# A nanobody against a Nocardioides winged helix-turn-helix protein

The target is a winged helix-turn-helix domain-containing protein from Nocardioides.

Target sequence: MPDEPRRLKDPRELRAIAHPLRMAILEQLTMHGPLTATELSERLGESPANCSWHLRKLAEHNFVEEAESTGGRRRPWQVSSIGMGWNQEDDADAETLMAGHALTRMWLERWVDRFLTAEQAVADKPEWRRAATLSQSATWLTADELAEMNAEMSAVMMRHLDRLEDPSKRPEGAQLCELVGWGAPVDPSIAGESR

Starting nanobody, numbered sequentially along the chain: DVQLVESGGGLVQPGGSLRLSCAASGDISSFFFMGWYRQAPGKQRELVATILNNGAKAYADSVKGRFTISRDNAKNTVYLQMNSLRPEDTAVYYCNAISMILLLPMKSYWGQGTLVTVSS

Here is the predicted structure of the unmutated complex.
């Protein structure tokens, strides 16, 4: 496993991630790694050569690395860090903030697209259709109240995270589910009020 | 690899106080979520308190007003100050840390636990 969490502050690093296939590669390696370029190509529907090229681009910025091989197979790839993130509100300059906003938009678009795909995929599966949900709430909160509510939501989403790494903890009939949420201040005009 | 080691547990009378510490072997400033869980014999593990990387905190209803979570990034340590302890707080307390990879699914790390006994 990679040794330490990593804070990304260089806009070149953020832009290196901001590519659909590289984001998909990082998702696969985070959730299912280590994986070879061939295994990634099968999962992602891309050529092994294209996956290998993007893996090397990610490796140039130390996002991925080759892992130890067993059984004579080609060396698989893995993520290089136990955590990677960026903070839009730190002491970042304008170039870094713009790159971070673009990357955030790309992640949000991917999650929305997956939810819409899941809605179609469960149309004929009543127990999963009833379990899946889309909800929204708007109200007036202080910044401290919003922060507390976001922390509570995060705690709920993390409740069973250990099942991701340990299949023995998965109950019978479990399926991979994605939970996404955010809370943020919004323009009061959505409530019909002047700015 | 991250190692989490809890300390500060022990026997205390009802109404007393304890401070739990969770020392990490790596830099905790980039972890998205750190928190304390507890498990009493025969019960499910439950969240007690959490602190996010931005400093936001949340508490189980049963401990609000009595417990305070905090962290010291320079010491790579998360604390749980437990005041006004009750017999129902008796449990093994586990430290948990969760890393985030670019807003992706996270890795979860656990300590070995520290026993807190509140005798009535």
């Amino acid at each position: 496993m990679p040794d330490e969490p990593r804070r990304l502050k260089d806009p070149r690093e953020l832009r290196a991630i901001a590519h659909p296939l590289r984001m998909a590669i990082l998702e696969q390696l985070t959730m299912h790694g280590p994986l070879t370029a061939t295994e990634l190509s099968e999962r992602l529907g891309e050529s092994p050569a294209n996956c290998s090229w993007h893996l090397r681009k990610l490796a140039e910025h130390n996002f991925v690395e080759e892992a130890e091989s067993t059984g004579g197979r080609r060396r698989p790839w893995q993520v290089s860090s136990i955590g990677m993130g960026w903070n839009q509100e730190d002491d970042a300059d304008a170039e870094t903030l713009m790159a971070g906003h673009a990357l955030t938009r790309m992640w949000l678009e991917r999650w929305v697209d997956r939810f819409l795909t899941a809605e179609q995929a469960v149309a004929d599966k009543p127990e999963w259709r009833r379990a899946a949900t889309l909800s929204q709430s708007a109200t007036w909160l202080t910044a401290d109240e919003l922060a507390e509510m976001n922390a509570e939501m995060s705690a709920v989403m993390m409740r069973h995270l250990d099942r991701l790494e340990d299949p023995s903890k998965r109950p019978e009939g479990a399926q991979l589910c994605e939970l996404v949420g955010w809370g943020a201040p919004v323009d009061p005009s959505i409530a019909g009020e002047s700015r | 690899d991250v190692q989490l080691v809890e300390s500060g547990g022990g026997l205390v009378q009802p109404g007393g106080s304890l401070r739990l510490s969770c020392a990490a072997s790596g830099d905790i400033s980039s972890f998205f979520f750190m928190g304390w869980y507890r498990q009493a014999p025969g019960k499910q593990r439950e969240l007690v308190a959490t602190i996010l990387n931005n400093g936001a905190k949340a508490y189980a209803d049963s401990v609000k007003g009595r417990f305070t979570i905090s962290r010291d990034n320079a010491k790579n340590t998360v604390y749980l100050q437990m005041n006004s302890l009750r017999p129902e707080d008796t449990a093994v307390y586990y430290c948990n840390a969760i890393s985030m990879i670019l807003l992706l699914p996270m890795k979860s790390y656990w300590g070995q636990g520290t026993l807190v006994t509140v005798s009535s």

All structures and mutational effects described here are computed, and none has been measured in the laboratory.

## CDR3 position 101 and the CDR1 loop

The first variant carries I101V in CDR3 and is expected to enhance affinity. The isoleucine lies against target T30 and the loop residues I82, G83 and M84. Valine keeps M84 and meets V79 in place of the others, while binder S108 loses its backbone hydrogen bond to target E165. A shorter hydrophobic side chain may fit this spot more easily. I101V becomes part of the parent sequence.

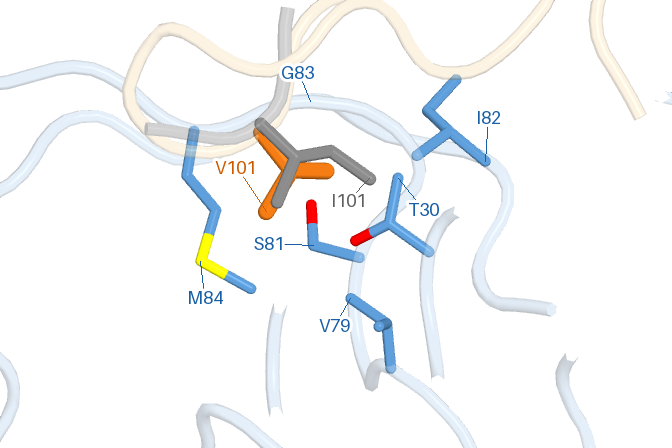
I101V beside target T30, V79 and S81 to M84, with the old side chain in gray, the new one in orange and target residues in blue. Only one of the repeated predictions is pictured each time, with dashes for its possible hydrogen bonds; the discussion ignores those that don't recur across predictions.

With S30R in CDR1, predicted affinity falls. Like serine, arginine rests on target P5, and its charge finds no partner. The S108 bond returns, but binder S99 loses its hydrogen bond to the target I82 backbone, and binder L104 leaves target W107. The bulkier residue may disturb how CDR3 sits, and serine stays.

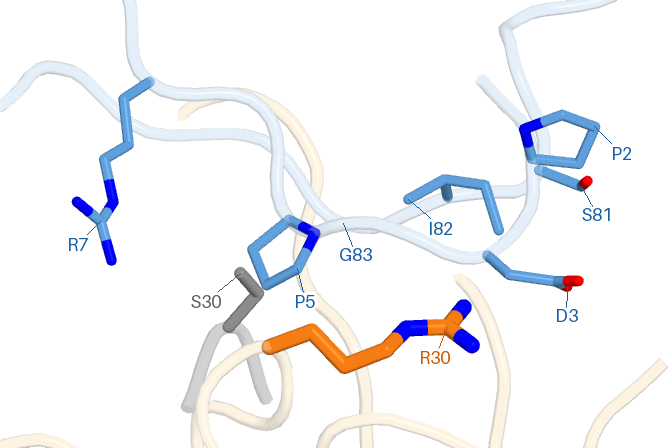
S30R with target P2, D3, P5, R7 and S81 to G83.

Combining V101D, L104S and K107L in CDR3 puts the design far behind in the prediction. In the parent, V101 touches target V79 and M84, L104 touches target E27, T30 and W107, and K107 lies against target E165. The variant has no reliable binding pose and is dropped. Making two hydrophobic contact residues polar is a plausible cause, though the three effects cannot be separated.

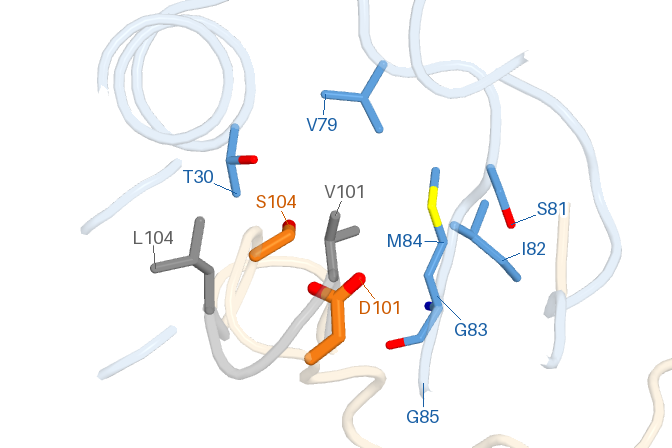
V101D and L104S laid onto the parent's pose, near target T30, V79 and S81 to G85.

F33Y, in CDR1, is expected to reduce affinity. Phenylalanine sits on target S154 and A155, whereas tyrosine shifts to A155 and M158. The added hydroxyl forms no hydrogen bond, which may leave the cost of shedding its water unpaid. The parent keeps F33.

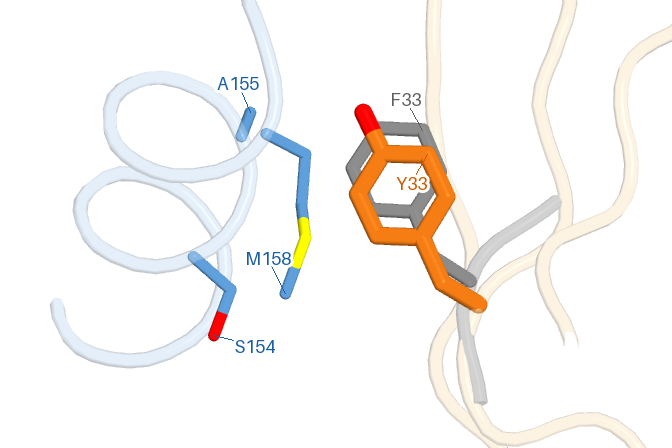
F33Y against target S154, A155 and M158.

## CDR3 and CDR1 around the target's strand and loops

The CDR3 mutation M106F comes out ahead in the prediction. Methionine covers target T30, V79 and I82, and phenylalanine retains these while reaching target M1. Binder V101 also gains target L26, and binder F33 gains target M158. A broad, rigid ring probably covers this largely nonpolar patch better than a flexible chain does. The parent sequence now holds I101V and M106F.

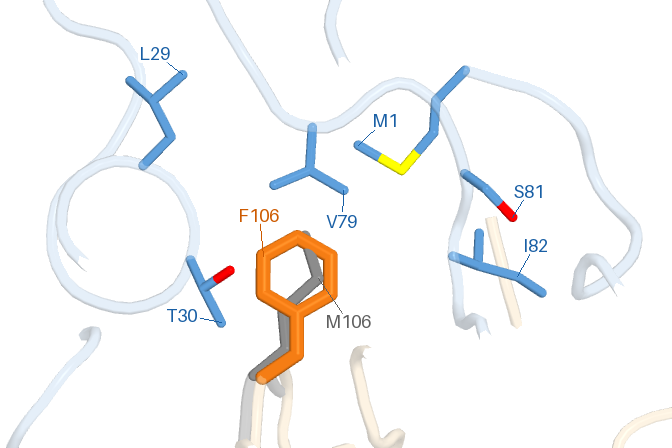
M106F among target M1, L29, T30, V79, S81 and I82.

Predicted affinity drops sharply when D27F and F31W in CDR1 are joined by S108D in CDR3. The nanobody adopts a different pose. Its residue 27, which only grazed target P5, now lies on target E148 and E152. F31 had covered target P5, R6, R7, M84 and G85, but tryptophan finds no lasting contact. D108 forms a salt bridge with target R7, replacing the backbone bond to E165. These new contacts apparently cannot make up for the original arrangement. No single mutation can be blamed, and none is kept.

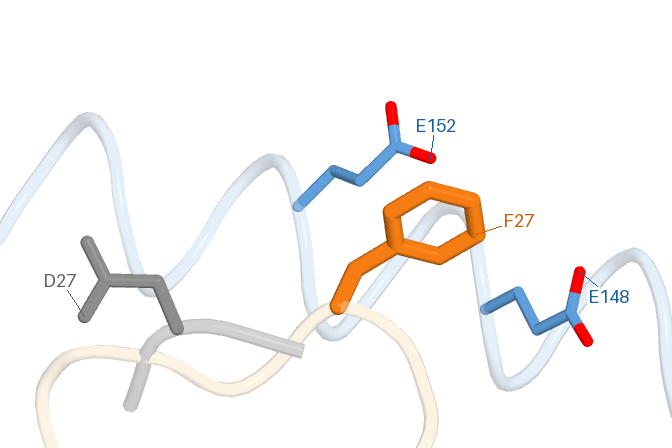
D27F near target E148 and E152, with the parent laid onto the new pose.

A variant with F31S, I98F and V101N ranks far lower in predicted affinity and is discarded. No dependable pose emerges. The mutations remove the F31 ring from the target's loops, enlarge I98 where it meets target M158 and L161, and put an amide where V101 now touches target L26 and T30. Any of them could be responsible.

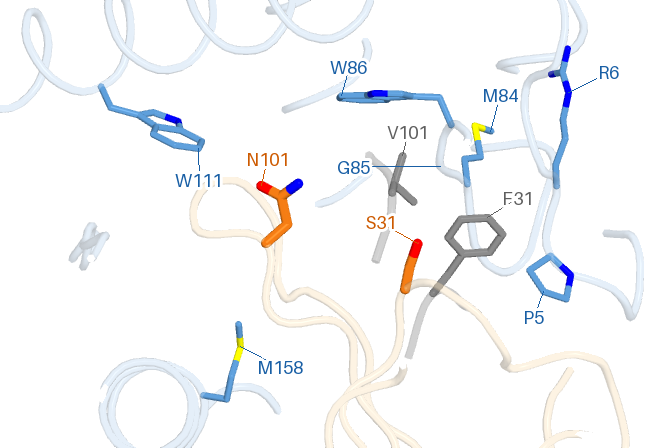
V101N and F31S laid onto the parent's pose, with target P5, R6, M84 to W86, W111 and M158.

V101Q alone is expected to reduce affinity greatly. Valine's contacts with target L26 and T30 go, and the complex again cannot be placed with confidence. Every variant with a polar residue at 101 fares this way, which suggests that the site needs a hydrophobic side chain. Valine remains.

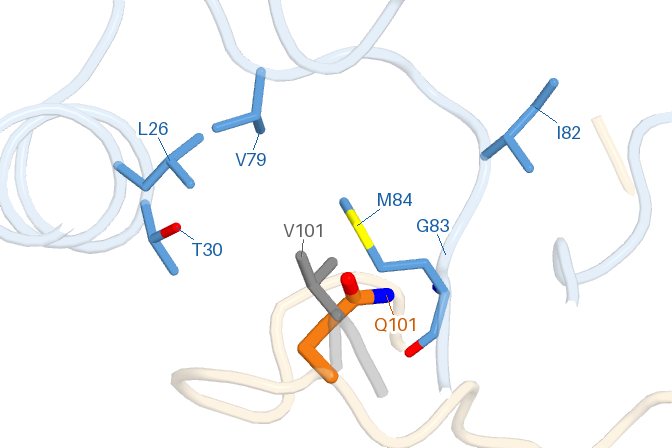
V101Q near target L26, T30, V79 and I82 to M84.

F106A falls behind in the prediction. Where the ring spanned target M1, T30, V79 and I82, alanine only brushes T30. The S99 bond to target I82 and the V101 contact with target L26 also disappear, so the ring may support its neighbors as well. F106 is retained.

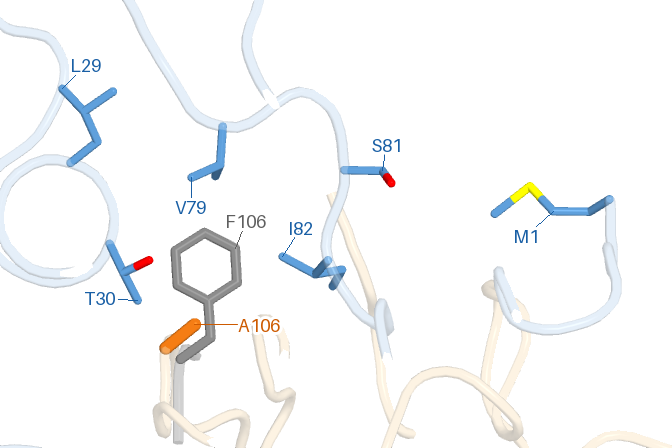
F106A with target M1, L29, T30, V79, S81 and I82.

## CDR2 and CDR1 along the target helix and N terminus

A56G, in CDR2, leaves predicted affinity essentially unchanged. Alanine rests on target A147, and glycine only skims A147 and A151. Binder L102 gains target G85 while binder L103 loses target W111. The methyl group seems to add little, and the parent stays as it is.

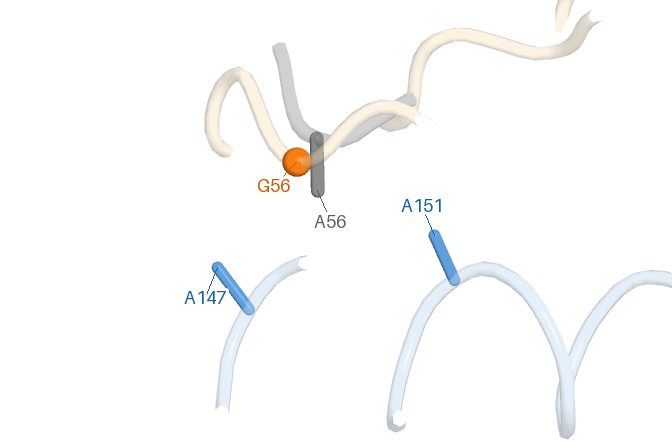
A56G beside target A147 and A151.

F33Q ranks about level with the parent in the prediction. The ring's packing on target S154 and M158 gives way to a hydrogen bond with S154. Unlike the tyrosine hydroxyl, this polar group finds a partner, which may offset the lost packing. The mutation is not adopted here.

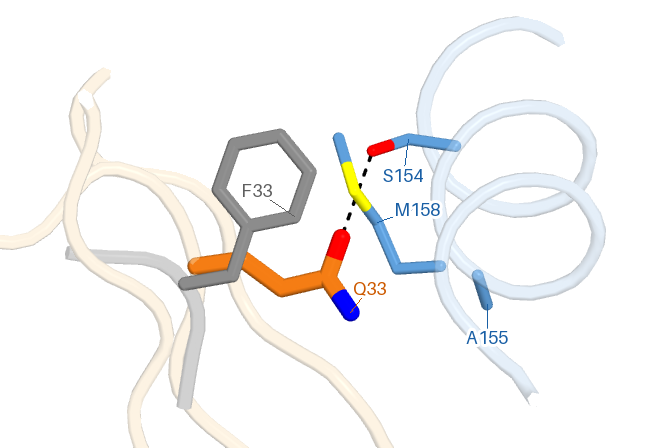
F33Q facing target S154, A155 and M158.

D27V lowers predicted affinity. Aspartate hardly reaches target P5, while valine settles on target D3. Binder M100 gains a backbone hydrogen bond with target G83, but binder D1 and S99 lose their bonds to target D3 and I82, and binder F33 leaves target M158. The cost may be indirect, since the local contact does not explain it. D27 stays.

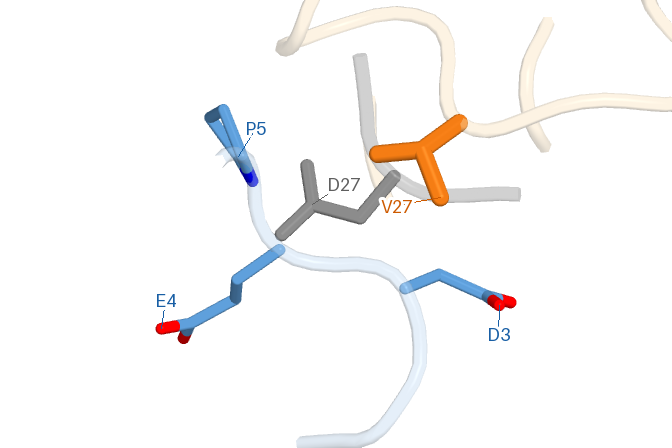
D27V next to target D3, E4 and P5.

## Contacts with the target's tryptophans and nearby surfaces

L104I makes no appreciable difference to predicted affinity. Isoleucine meets the same target residues as leucine, namely E27, T30 and W107, although binder V101 and L103 slip off target L26 and T104, respectively. Either branched hydrophobic shape appears to serve, and leucine is kept.

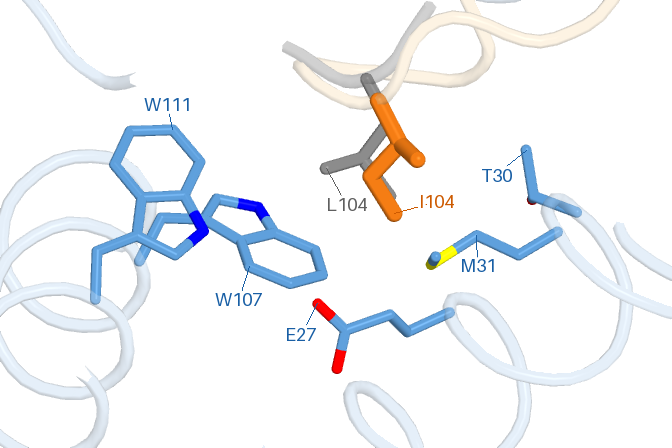
L104I with target E27, T30, M31, W107 and W111.

The neighboring mutation L103Q is expected to reduce affinity. Leucine nestles among target W86, T104, W107 and W111. Glutamine hydrogen-bonds to T104 and still touches W107, but abandons W86 and W111. In this aromatic pocket, the new bond probably cannot repay the lost hydrophobic contact. The variant is set aside.

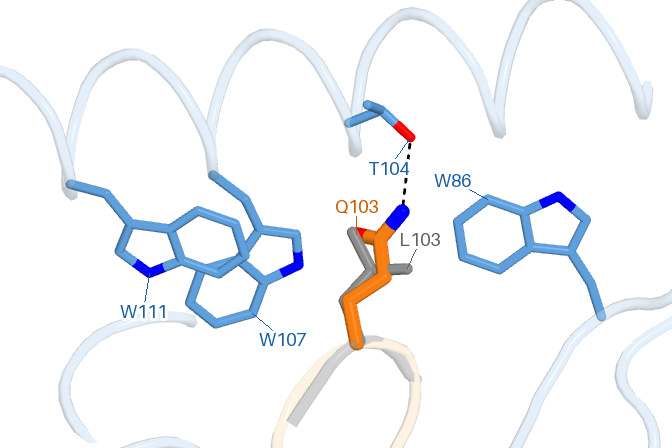
L103Q among target W86, T104, W107 and W111.

With F31Y, predicted affinity holds roughly steady. Tyrosine preserves the ring's contacts with target P5, R6, R7, M84 and G85 and adds G83. Binder L102 gains a backbone hydrogen bond to target W107, while binder V101 loses target L26 and T30, and binder L103 loses target W111. Gains and losses may cancel, and the parent keeps F31.

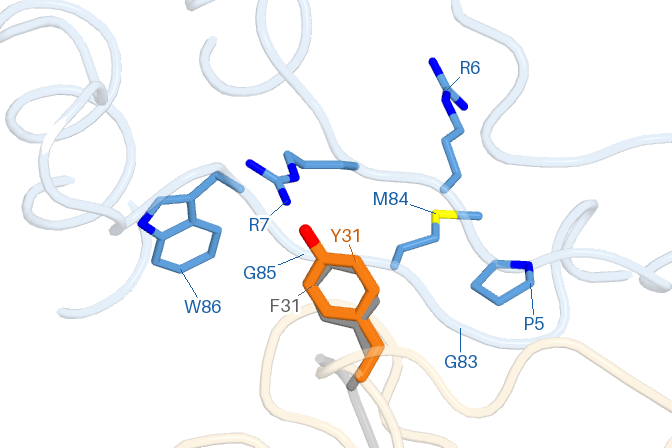
F31Y against target P5 to R7 and G83 to W86.

Together, F33Q, A56G and L103F raise predicted affinity. Q33 again trades packing for a hydrogen bond to target S154, and G56 loosens the contact with target A147. F103 touches target W86, T104, W107 and W111, as leucine did, and its ring may fill that pocket more fully. Because F33Q and A56G were each neutral alone, L103F is the likeliest contributor, but no variant tests it by itself. All three enter the parent sequence.

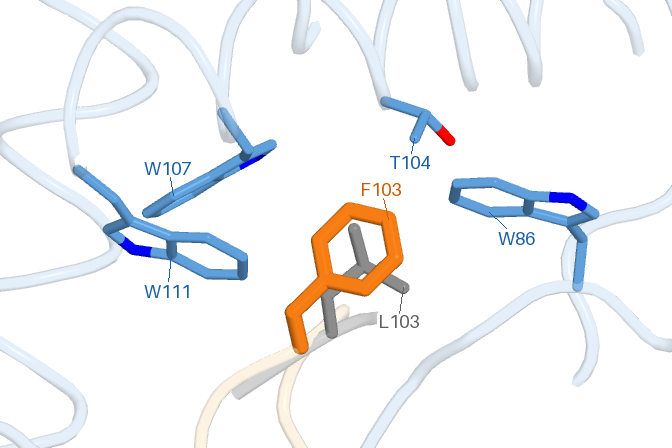
L103F among target W86, T104, W107 and W111.

## The CDR3 flanks and target I82

S99G comes out far behind in the prediction. Serine hydrogen-bonds to the backbone of target I82, whereas glycine makes no persistent contact. Binder M100 gains a backbone bond with target G83, but binder D27 detaches from target E4. Losing the hydroxyl and adding flexibility may together unsettle CDR3, and serine is retained.

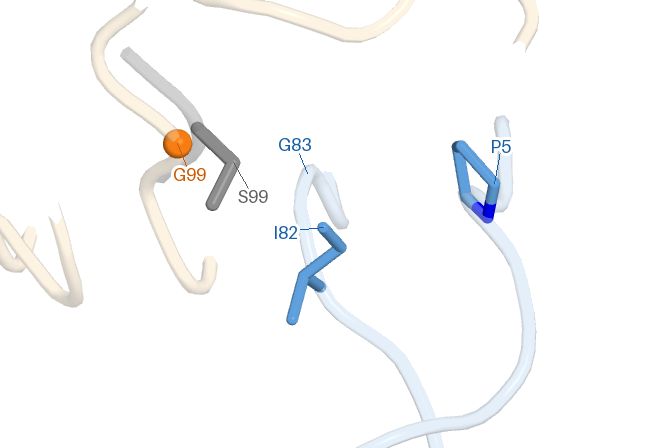
S99G near target P5, I82 and G83.

F106L is expected to reduce affinity substantially. Phenylalanine covers target T30, V79 and I82, but leucine holds no stable contact, and binder V2 and D27 stop packing against target D3 and E4. Being hydrophobic is evidently not enough. Methionine and phenylalanine both reach the patch, so length and shape probably matter, though the contacts do not explain why leucine costs more than alanine did on an earlier parent. F106 stays.

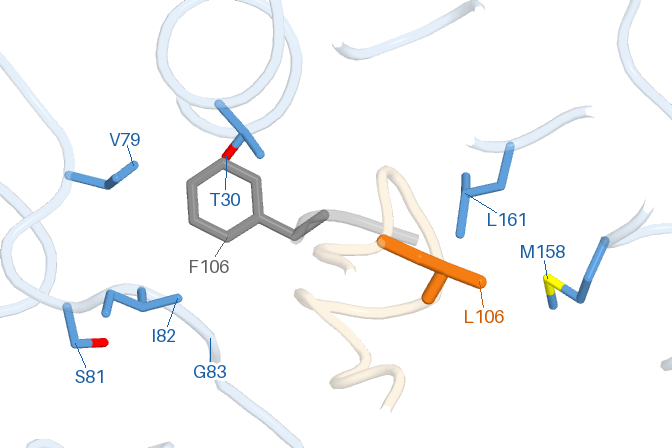
F106L with target T30, V79, S81 to G83, M158 and L161.

## The complex as a whole

The best design carries F33Q, A56G, I101V, L103F and M106F. It ranks far above the starting nanobody in predicted affinity, and its interface is modelled with confidence.

Final sequence: DVQLVESGGGLVQPGGSLRLSCAASGDISSFFQMGWYRQAPGKQRELVATILNNGGKAYADSVKGRFTISRDNAKNTVYLQMNSLRPEDTAVYYCNAISMVLFLPFKSYWGQGTLVTVSS

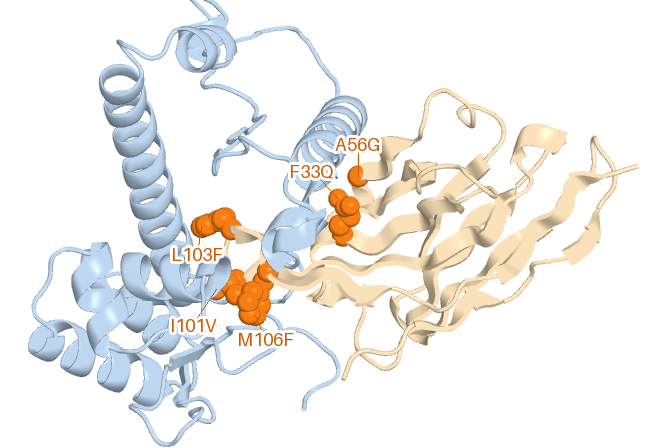
The final complex, with the target in pale blue, the binder in pale orange and side chains that differ from the start as orange spheres.

The predictions favor a hydrophobic CDR3 held to the target's I82 to M84 loop by hydrogen bonds from the binder's S99 side chain and M100 and L102 backbone. Binder position 101 prefers a compact valine, and 106 a phenylalanine over target T30, V79 and I82. The target's tryptophans suit nonpolar residues at binder positions 102 to 104, with phenylalanine at 103 in the best design and either leucine or isoleucine at 104.

Outside CDR3, binder position 31 accepts phenylalanine or tyrosine, 33 accepts phenylalanine or a glutamine bonded to target S154, and 56 accepts alanine or glycine. The predictions argue against polar residues at 101 and 103, glycine at 99, and alanine or leucine at 106, and in CDR1 against valine at 27, arginine at 30 and tyrosine at 33.